An arginine on a helix of the target, a CinA family protein from Pseudomonadota, meets the acidic CDR3 loop of a nanobody. The site also includes lysine-rich helices and a strand that pairs with the nanobody's CDR2 backbone.

Target: MLKKNKIKVAVAESCTGGLISYNLTKISGASKYFMTGIVSYSNKSKIELLKVRQRTLTKYGSVSPETCKEMCKNLLKITKSNIAISVTGVAGPDGGTKKKPIGLVYIGICSKKNLEIIKFNFNKKDSIIKKKLFPHISRGID

Starting nanobody: QVQLQESGGGLVQAGGSLRLSCAASGSDVSIYEMGWYRQAPGKQREFVAISDPDLIGYAGSVKGRFTISRDNAKNTVYLQMNSLEPEDTAVYYCNVDTGSEDYWGQGTQVTVSA

Predicted structure:
């Protein structure tokens, strides 16, 4: 499917630390579709590598649908990929607030004409996040 | 400055449809990102849909049920909402992002009864 159509995939991660890129690259034949994985952990790296606007980070924060959208829209343009995936969230054990609790994660899936933003609210256990995120991302690619 | 006026909200039973409109005035918005957001009582405003010259995007919770479109001649963006569910109940807001500024409408109430 991805291999037959010359579909190229790029990923921008934050809280997942490379987990999405790892799961995509362990699939046999990954070199035919996987272009780039970027871990933009800091706001500065989101601005400099992914061209997220400072205004967006200031107004909505790094964990927001707006930042998630800009991460994947811009990644698509920068890499000239066919599908760009972005992930930003609060993984913990620290860093949560009432409005953005630990376990809040946004995933953006962007192609040339289409964007989807998916919100997750994982409860307290970080170890479950990786098992729940990858199936959703895999379905979005298809 | 851009002024936005939403319309088309109302009361509808679950499974029903509504079409929201957002007319822009004061400036041509055809080159800008326009979108729909919604806010339910006691919740934060959440993303629903966007349209710009290059792409159309949706929140996963509405993809397949909602369709954003625009009529540049009328300087207007629409949200067709099908298969409505009670959890779609919210005030729906139109937004224009010019890159440097955001403009927001006053909102239109959508209420979906069981």
């Amino acid at each position: 499917m991805l291999k037959k159509n010359k579909i190229k995939v790029a990923v921008a991660e934050s809280c997942t630390g490379g987990l999405i890129s790892y799961n995509l690259t362990k699939i046999s034949g990954a070199s035919k579709y996987f272009m780039t994985g970027i871990v933009s952990y800091s706001n500065k790296s989101k601005i400099e590598l992914l061209k997220v606007r400072q205004r967006t980070l200031t107004k909505y924060g790094s964990v927001s649908p707006e930042t998630c959208k800009e991460m994947c829209k811009n990644l698509l343009k920068i890499t000239k990929s066919n599908i760009a995936i972005s992930v930003t969230g609060v993984a913990g054990p620290d860093g949560g607030t009432k409005k953005k609790p630990i376990g809040l994660v946004y995933i953006g899936i962007c192609s040339k004409k289409n964007l989807e933003i998916i919100k997750f609210n994982f409860n307290k256990k970080d170890s479950i996040i990786k098992k729940k995120l990858f199936p959703h991302i895999s379905r979005g690619i298809d | 400055q851009v002024q936005l006026q939403e319309s088309g909200g109302g009361l509808v039973q679950a499974g029903g449809s509504l079409r929201l409109s957002c007319a822009a005035s004061g400036s041509d918005v055809s080159i800008y990102e326009m979108g729909w957001y919604r806010q339910a009582p006691g919740k934060q405003r959440e993303f629903v849909a966007i349209s710009d010259p290059d792409l159309i995007g949706y929140a996963g919770s509405v993809k397949g049920r909602f369709t954003i479109s625009r009529d540049n001649a009328k300087n207007t963006v629409y949200l067709q909402m099908n298969s409505l569910e009670p959890e779609d109940t919210a005030v729906y807001y139109c937004n224009v992002d010019t890159g440097s500024e955001d403009y927001w409408g006053q909102g239109t109430q959508v209420t979906v009864s069981a």

All structures and outcomes here are a model's predictions, plausible but untested by experiment. Numbering is sequential along each chain, not by antibody convention. Each step makes substitutions in the parent sequence, the best binder so far.

## Step 1

Q: What does I50→T + D97→Y do?

A: It ranks far worse. Binder I50 lay against target K69 and L115, while binder D97 formed salt bridges with target R53 and R55. The variant has no reliable pose, but tyrosine cannot replace that negative charge.

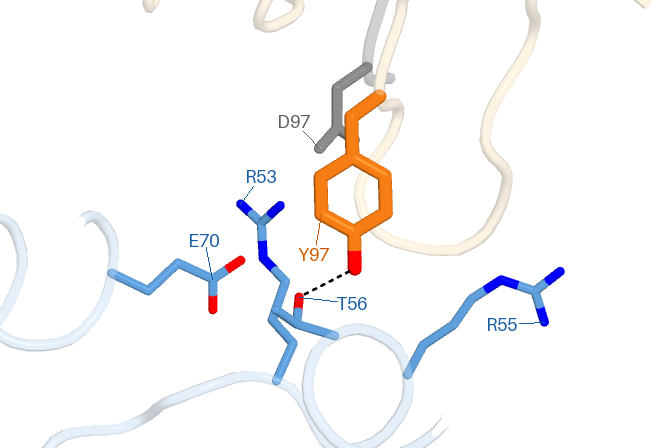
D97→Y near target R53, R55, T56 and E70, with the old side chain gray, the new orange and the target's residues blue. Each close-up shows one of several predicted models, with close polar atoms joined by dashes; the text goes by what most predictions agree on, which may be fewer bonds.

## Step 2

Q: How does L55→V + I56→L fare in CDR2?

A: Binding is much less likely, by the model. Binder L55 rested on target K73 and K113, and the neighboring I56 shared backbone hydrogen bonds with target K113 and L115. Both stay hydrophobic, so shape may matter, though the new contacts are uncertain.

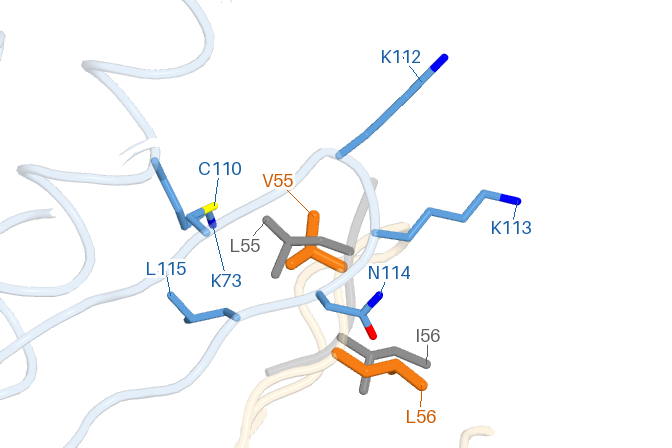
L55→V + I56→L beside target K73, K113 and L115.

## Step 3

Q: What about D54→W + I56→T?

A: The pair ranks far worse. Binder D54 only grazed target K112 and K113. A bulky tryptophan there, or threonine at the strand-pairing position, might disturb CDR2, but no dependable pose shows how.

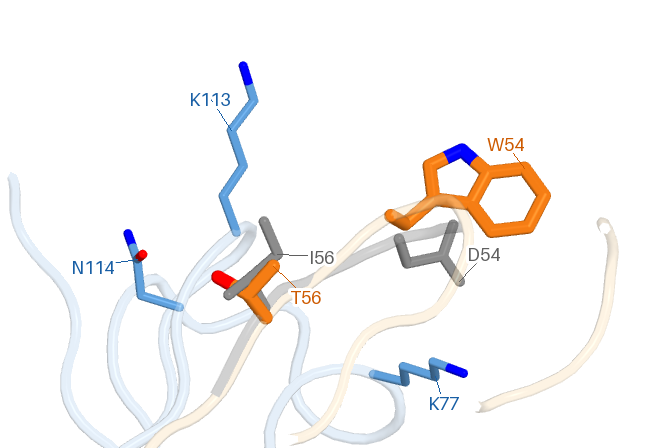
D54→W + I56→T overlaid on the parent's pose, near target K77, K113 and N114.

## Step 4

Q: What follows from A59→W + S100→W?

A: It is predicted to weaken binding greatly. Binder A59 and S100 scarcely reached target I117 and R55, respectively. The model cannot place the variant with confidence; perhaps one or both rings lack room.

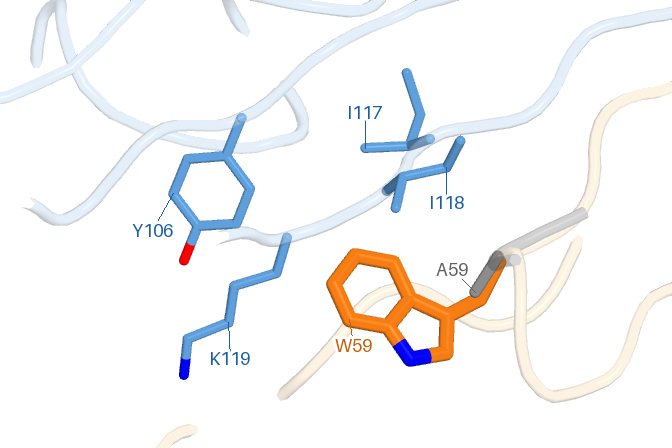
A59→W near target Y106, I117, I118 and K119.

## Step 5

Q: Where does D52→S + L55→K rank?

A: Far worse than the parent sequence. Target K73 had a salt bridge from binder D52 and contact with binder L55. The new pose is unresolved, but removing an acid and adding a lysine plausibly brings repulsion among the target's lysines.

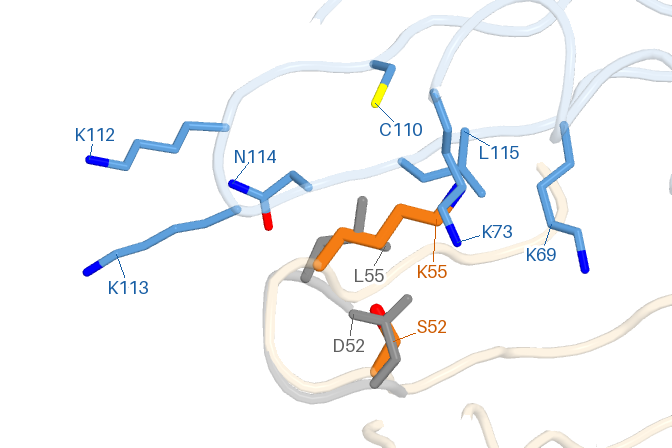
D52→S + L55→K overlaid on the parent's pose, near target K69, K73 and K113.

## Step 6

Q: How does the model judge I50→A + E101→V?

A: The variant is much less likely to bind, by the model. Alanine shortens the side chain facing target K69 and L115, and valine removes an acid that skimmed target R55. With no trustworthy pose, either could be responsible.

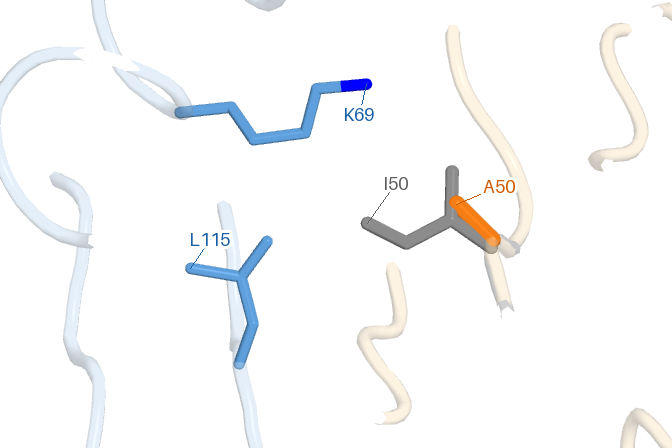
I50→A beside target K69 and L115.

## Step 7

Q: What happens with L55→F + D102→S?

A: It ranks far worse. Binder D102 paired with target R55 and K59 and hydrogen-bonded to target Y60. Serine drops that charge, and phenylalanine may fit poorly against target K73 and K113, although no clear pose emerges.

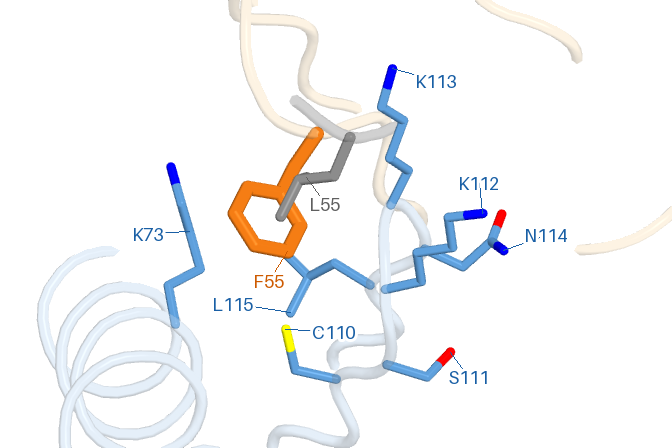
L55→F near target K73 and C110 through L115.

## Step 8

Q: What if D97→N + G99→D moves an acid along CDR3?

A: The design ranks worse. Binder N97 makes a hydrogen bond to target R55 in place of salt bridges to R53 and R55, and binder D99 keeps the backbone bond only to target R55. Elsewhere, binder E33 loses target K73, and binder L55 replaces I50 against target L115. The charge's placement appears to matter.

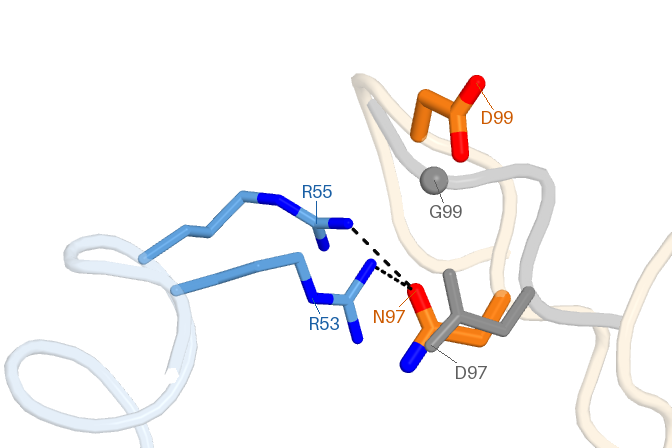
D97→N + G99→D beside target R53 and R55.

## Step 9

Q: What is the effect of L55→M + I56→P?

A: Predicted binding weakens sharply. Proline lacks an amide hydrogen and constrains the backbone, which could spoil pairing with target K113 and L115. Without a settled pose, methionine's share is unclear.

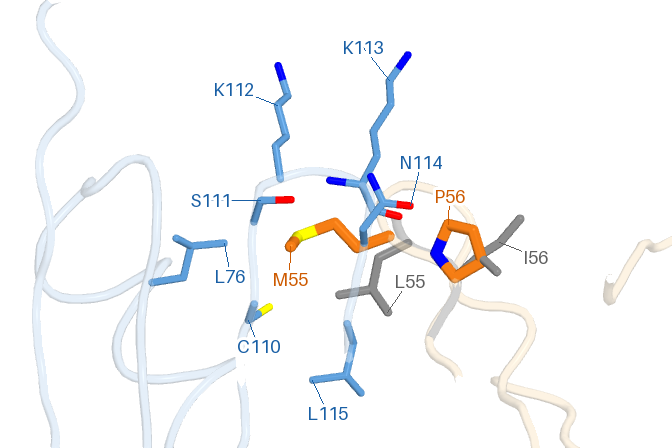
L55→M + I56→P overlaid on the parent's pose, near target L76 and C110 through L115.

## Step 10

Q: How does E33→D + A59→K compare?

A: It ranks far worse. Binder E33, in CDR1, formed salt bridges with target K69 and K73, which the shorter aspartate may struggle to reach. Lysine also adds bulk and charge near target I117. The resulting pose is uncertain.

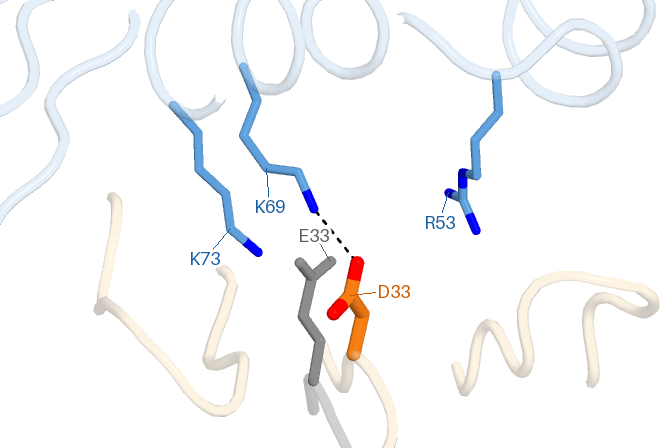
E33→D near target R53, K69 and K73.

## Step 11

Q: And E33→D + D97→G?

A: The model finds binding much less likely, and offers no reliable pose. The acid facing target K69 and K73 shortens while the one facing target R53 and R55 disappears, so both charged patches may suffer.

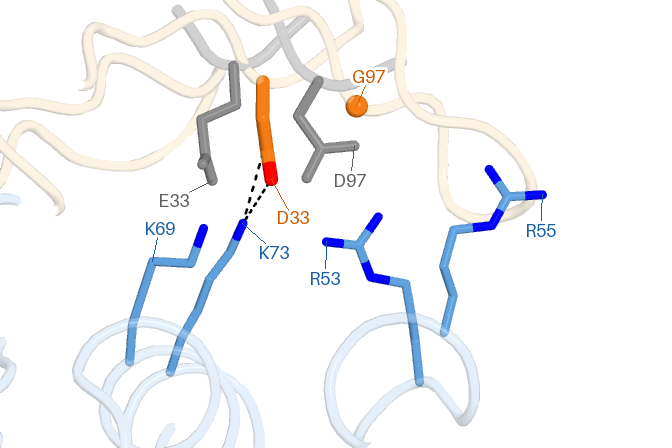
E33→D + D97→G beside target R53, R55, K69 and K73.

## Step 12

Q: What does D54→E + G99→N do?

A: It ranks better and becomes the parent sequence. Where binder D54 made little contact, the longer E54 reaches a salt bridge with target K77. Binder N99 hydrogen-bonds to target R53, replacing glycine's backbone bond, and keeps the backbone bond to target R55. Binder Q44 also gains a hydrogen bond to the backbone of target K99. Either substitution could account for the gain.

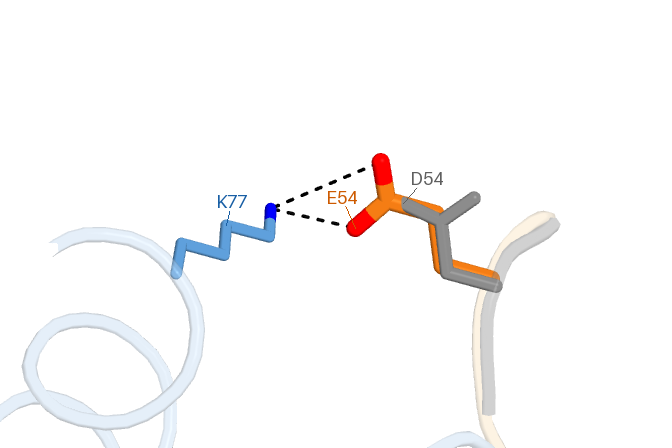
D54→E beside target K77.

## Step 13

Q: How does I56→R + D102→E fare?

A: The pair is predicted to strengthen binding and is carried forward. Binder R56 keeps the backbone pairing with target K113 and L115, which evidently needs no hydrophobic side chain there. Binder E102 gives up target R55, retains its bonds to target K59 and Y60, and now leans on the tyrosine instead of the lysine. Binder E54 loses target K77, so that bridge seems dispensable.

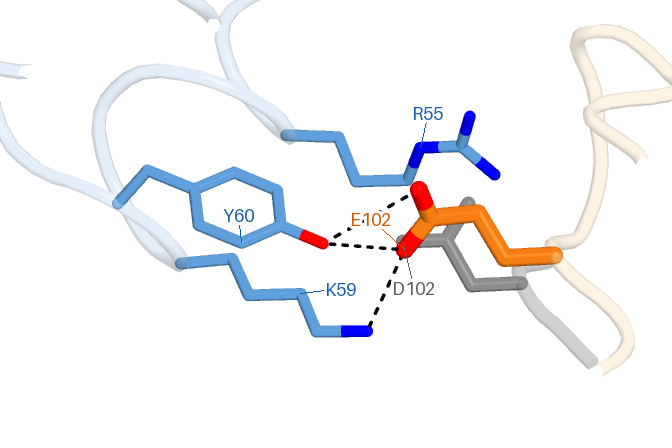
D102→E near target R55, K59 and Y60.

## Step 14

Q: What about I50→V + S100→T?

A: This variant is more likely to bind, by the model, and is the new parent sequence. The smaller V50 only brushes target K69 and L115, and binder T100 loses the backbone hydrogen bond that S100 had by now formed with target R55. These lighter contacts do not explain the gain.

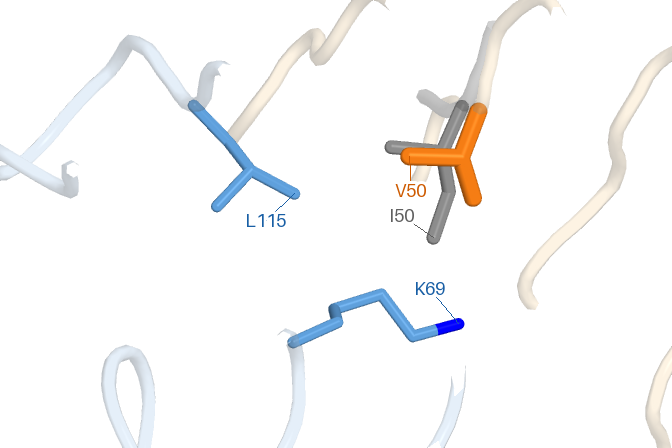
I50→V beside target K69 and L115.

## Step 15

Q: Where does D97→N + T100→I rank?

A: Far worse, so the parent sequence stands. Binder N97 again trades the arginine salt bridges for a hydrogen bond to target R55, which binder I100, like threonine, hardly touches. The backbone bond to that arginine shifts from binder N99 to T98, binder E54 regains target K77, and binder E102 stops leaning on target Y60. The lost charge is the likeliest cause, though it is not isolated.

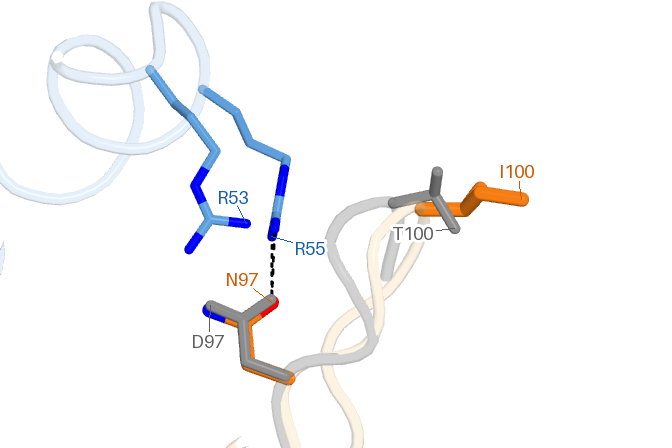
D97→N + T100→I beside target R53 and R55.

## What the target wants

The best design comes from step 14, carries I50→V + D54→E + I56→R + G99→N + S100→T + D102→E, and ranks far better than the start.

Final nanobody: QVQLQESGGGLVQAGGSLRLSCAASGSDVSIYEMGWYRQAPGKQREFVAVSDPELRGYAGSVKGRFTISRDNAKNTVYLQMNSLEPEDTAVYYCNVDTNTEEYWGQGTQVTVSA

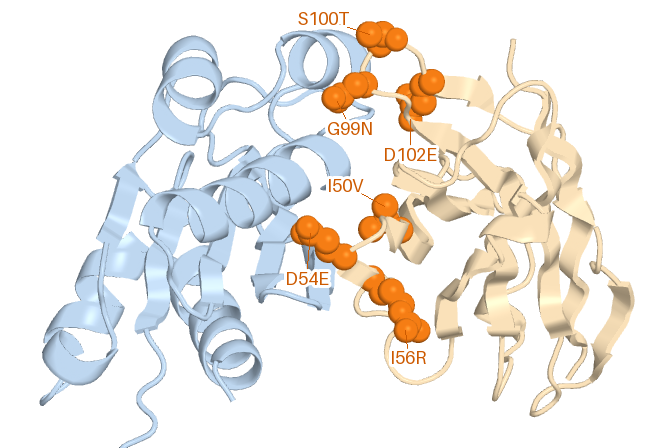
The final complex, with the target pale blue, the binder pale orange and the substituted side chains as orange spheres.

The predictions favor precisely placed acids: binder E33 facing target K69 and K73, D52 facing target K73, D97 facing target R53 and R55, and E102 facing target K59 and Y60. A polar N99 on the binder also suits the arginines.

They also favor intact backbone pairing from binder R56, Y58 and G60 to target K113, L115 and I117, with leucine at binder position 55 and a branched hydrophobic residue at 50. Framework Y37, Q44, F47 and K63 add contacts with target E66, K99, P65 and E116, respectively.

Because substitutions come in pairs, individual preferences remain inferences. The predictions argue against neutralizing those acids, shortening binder E33, replacing binder L55, putting proline in the paired strand, or adding tryptophan at the lightly touching edges.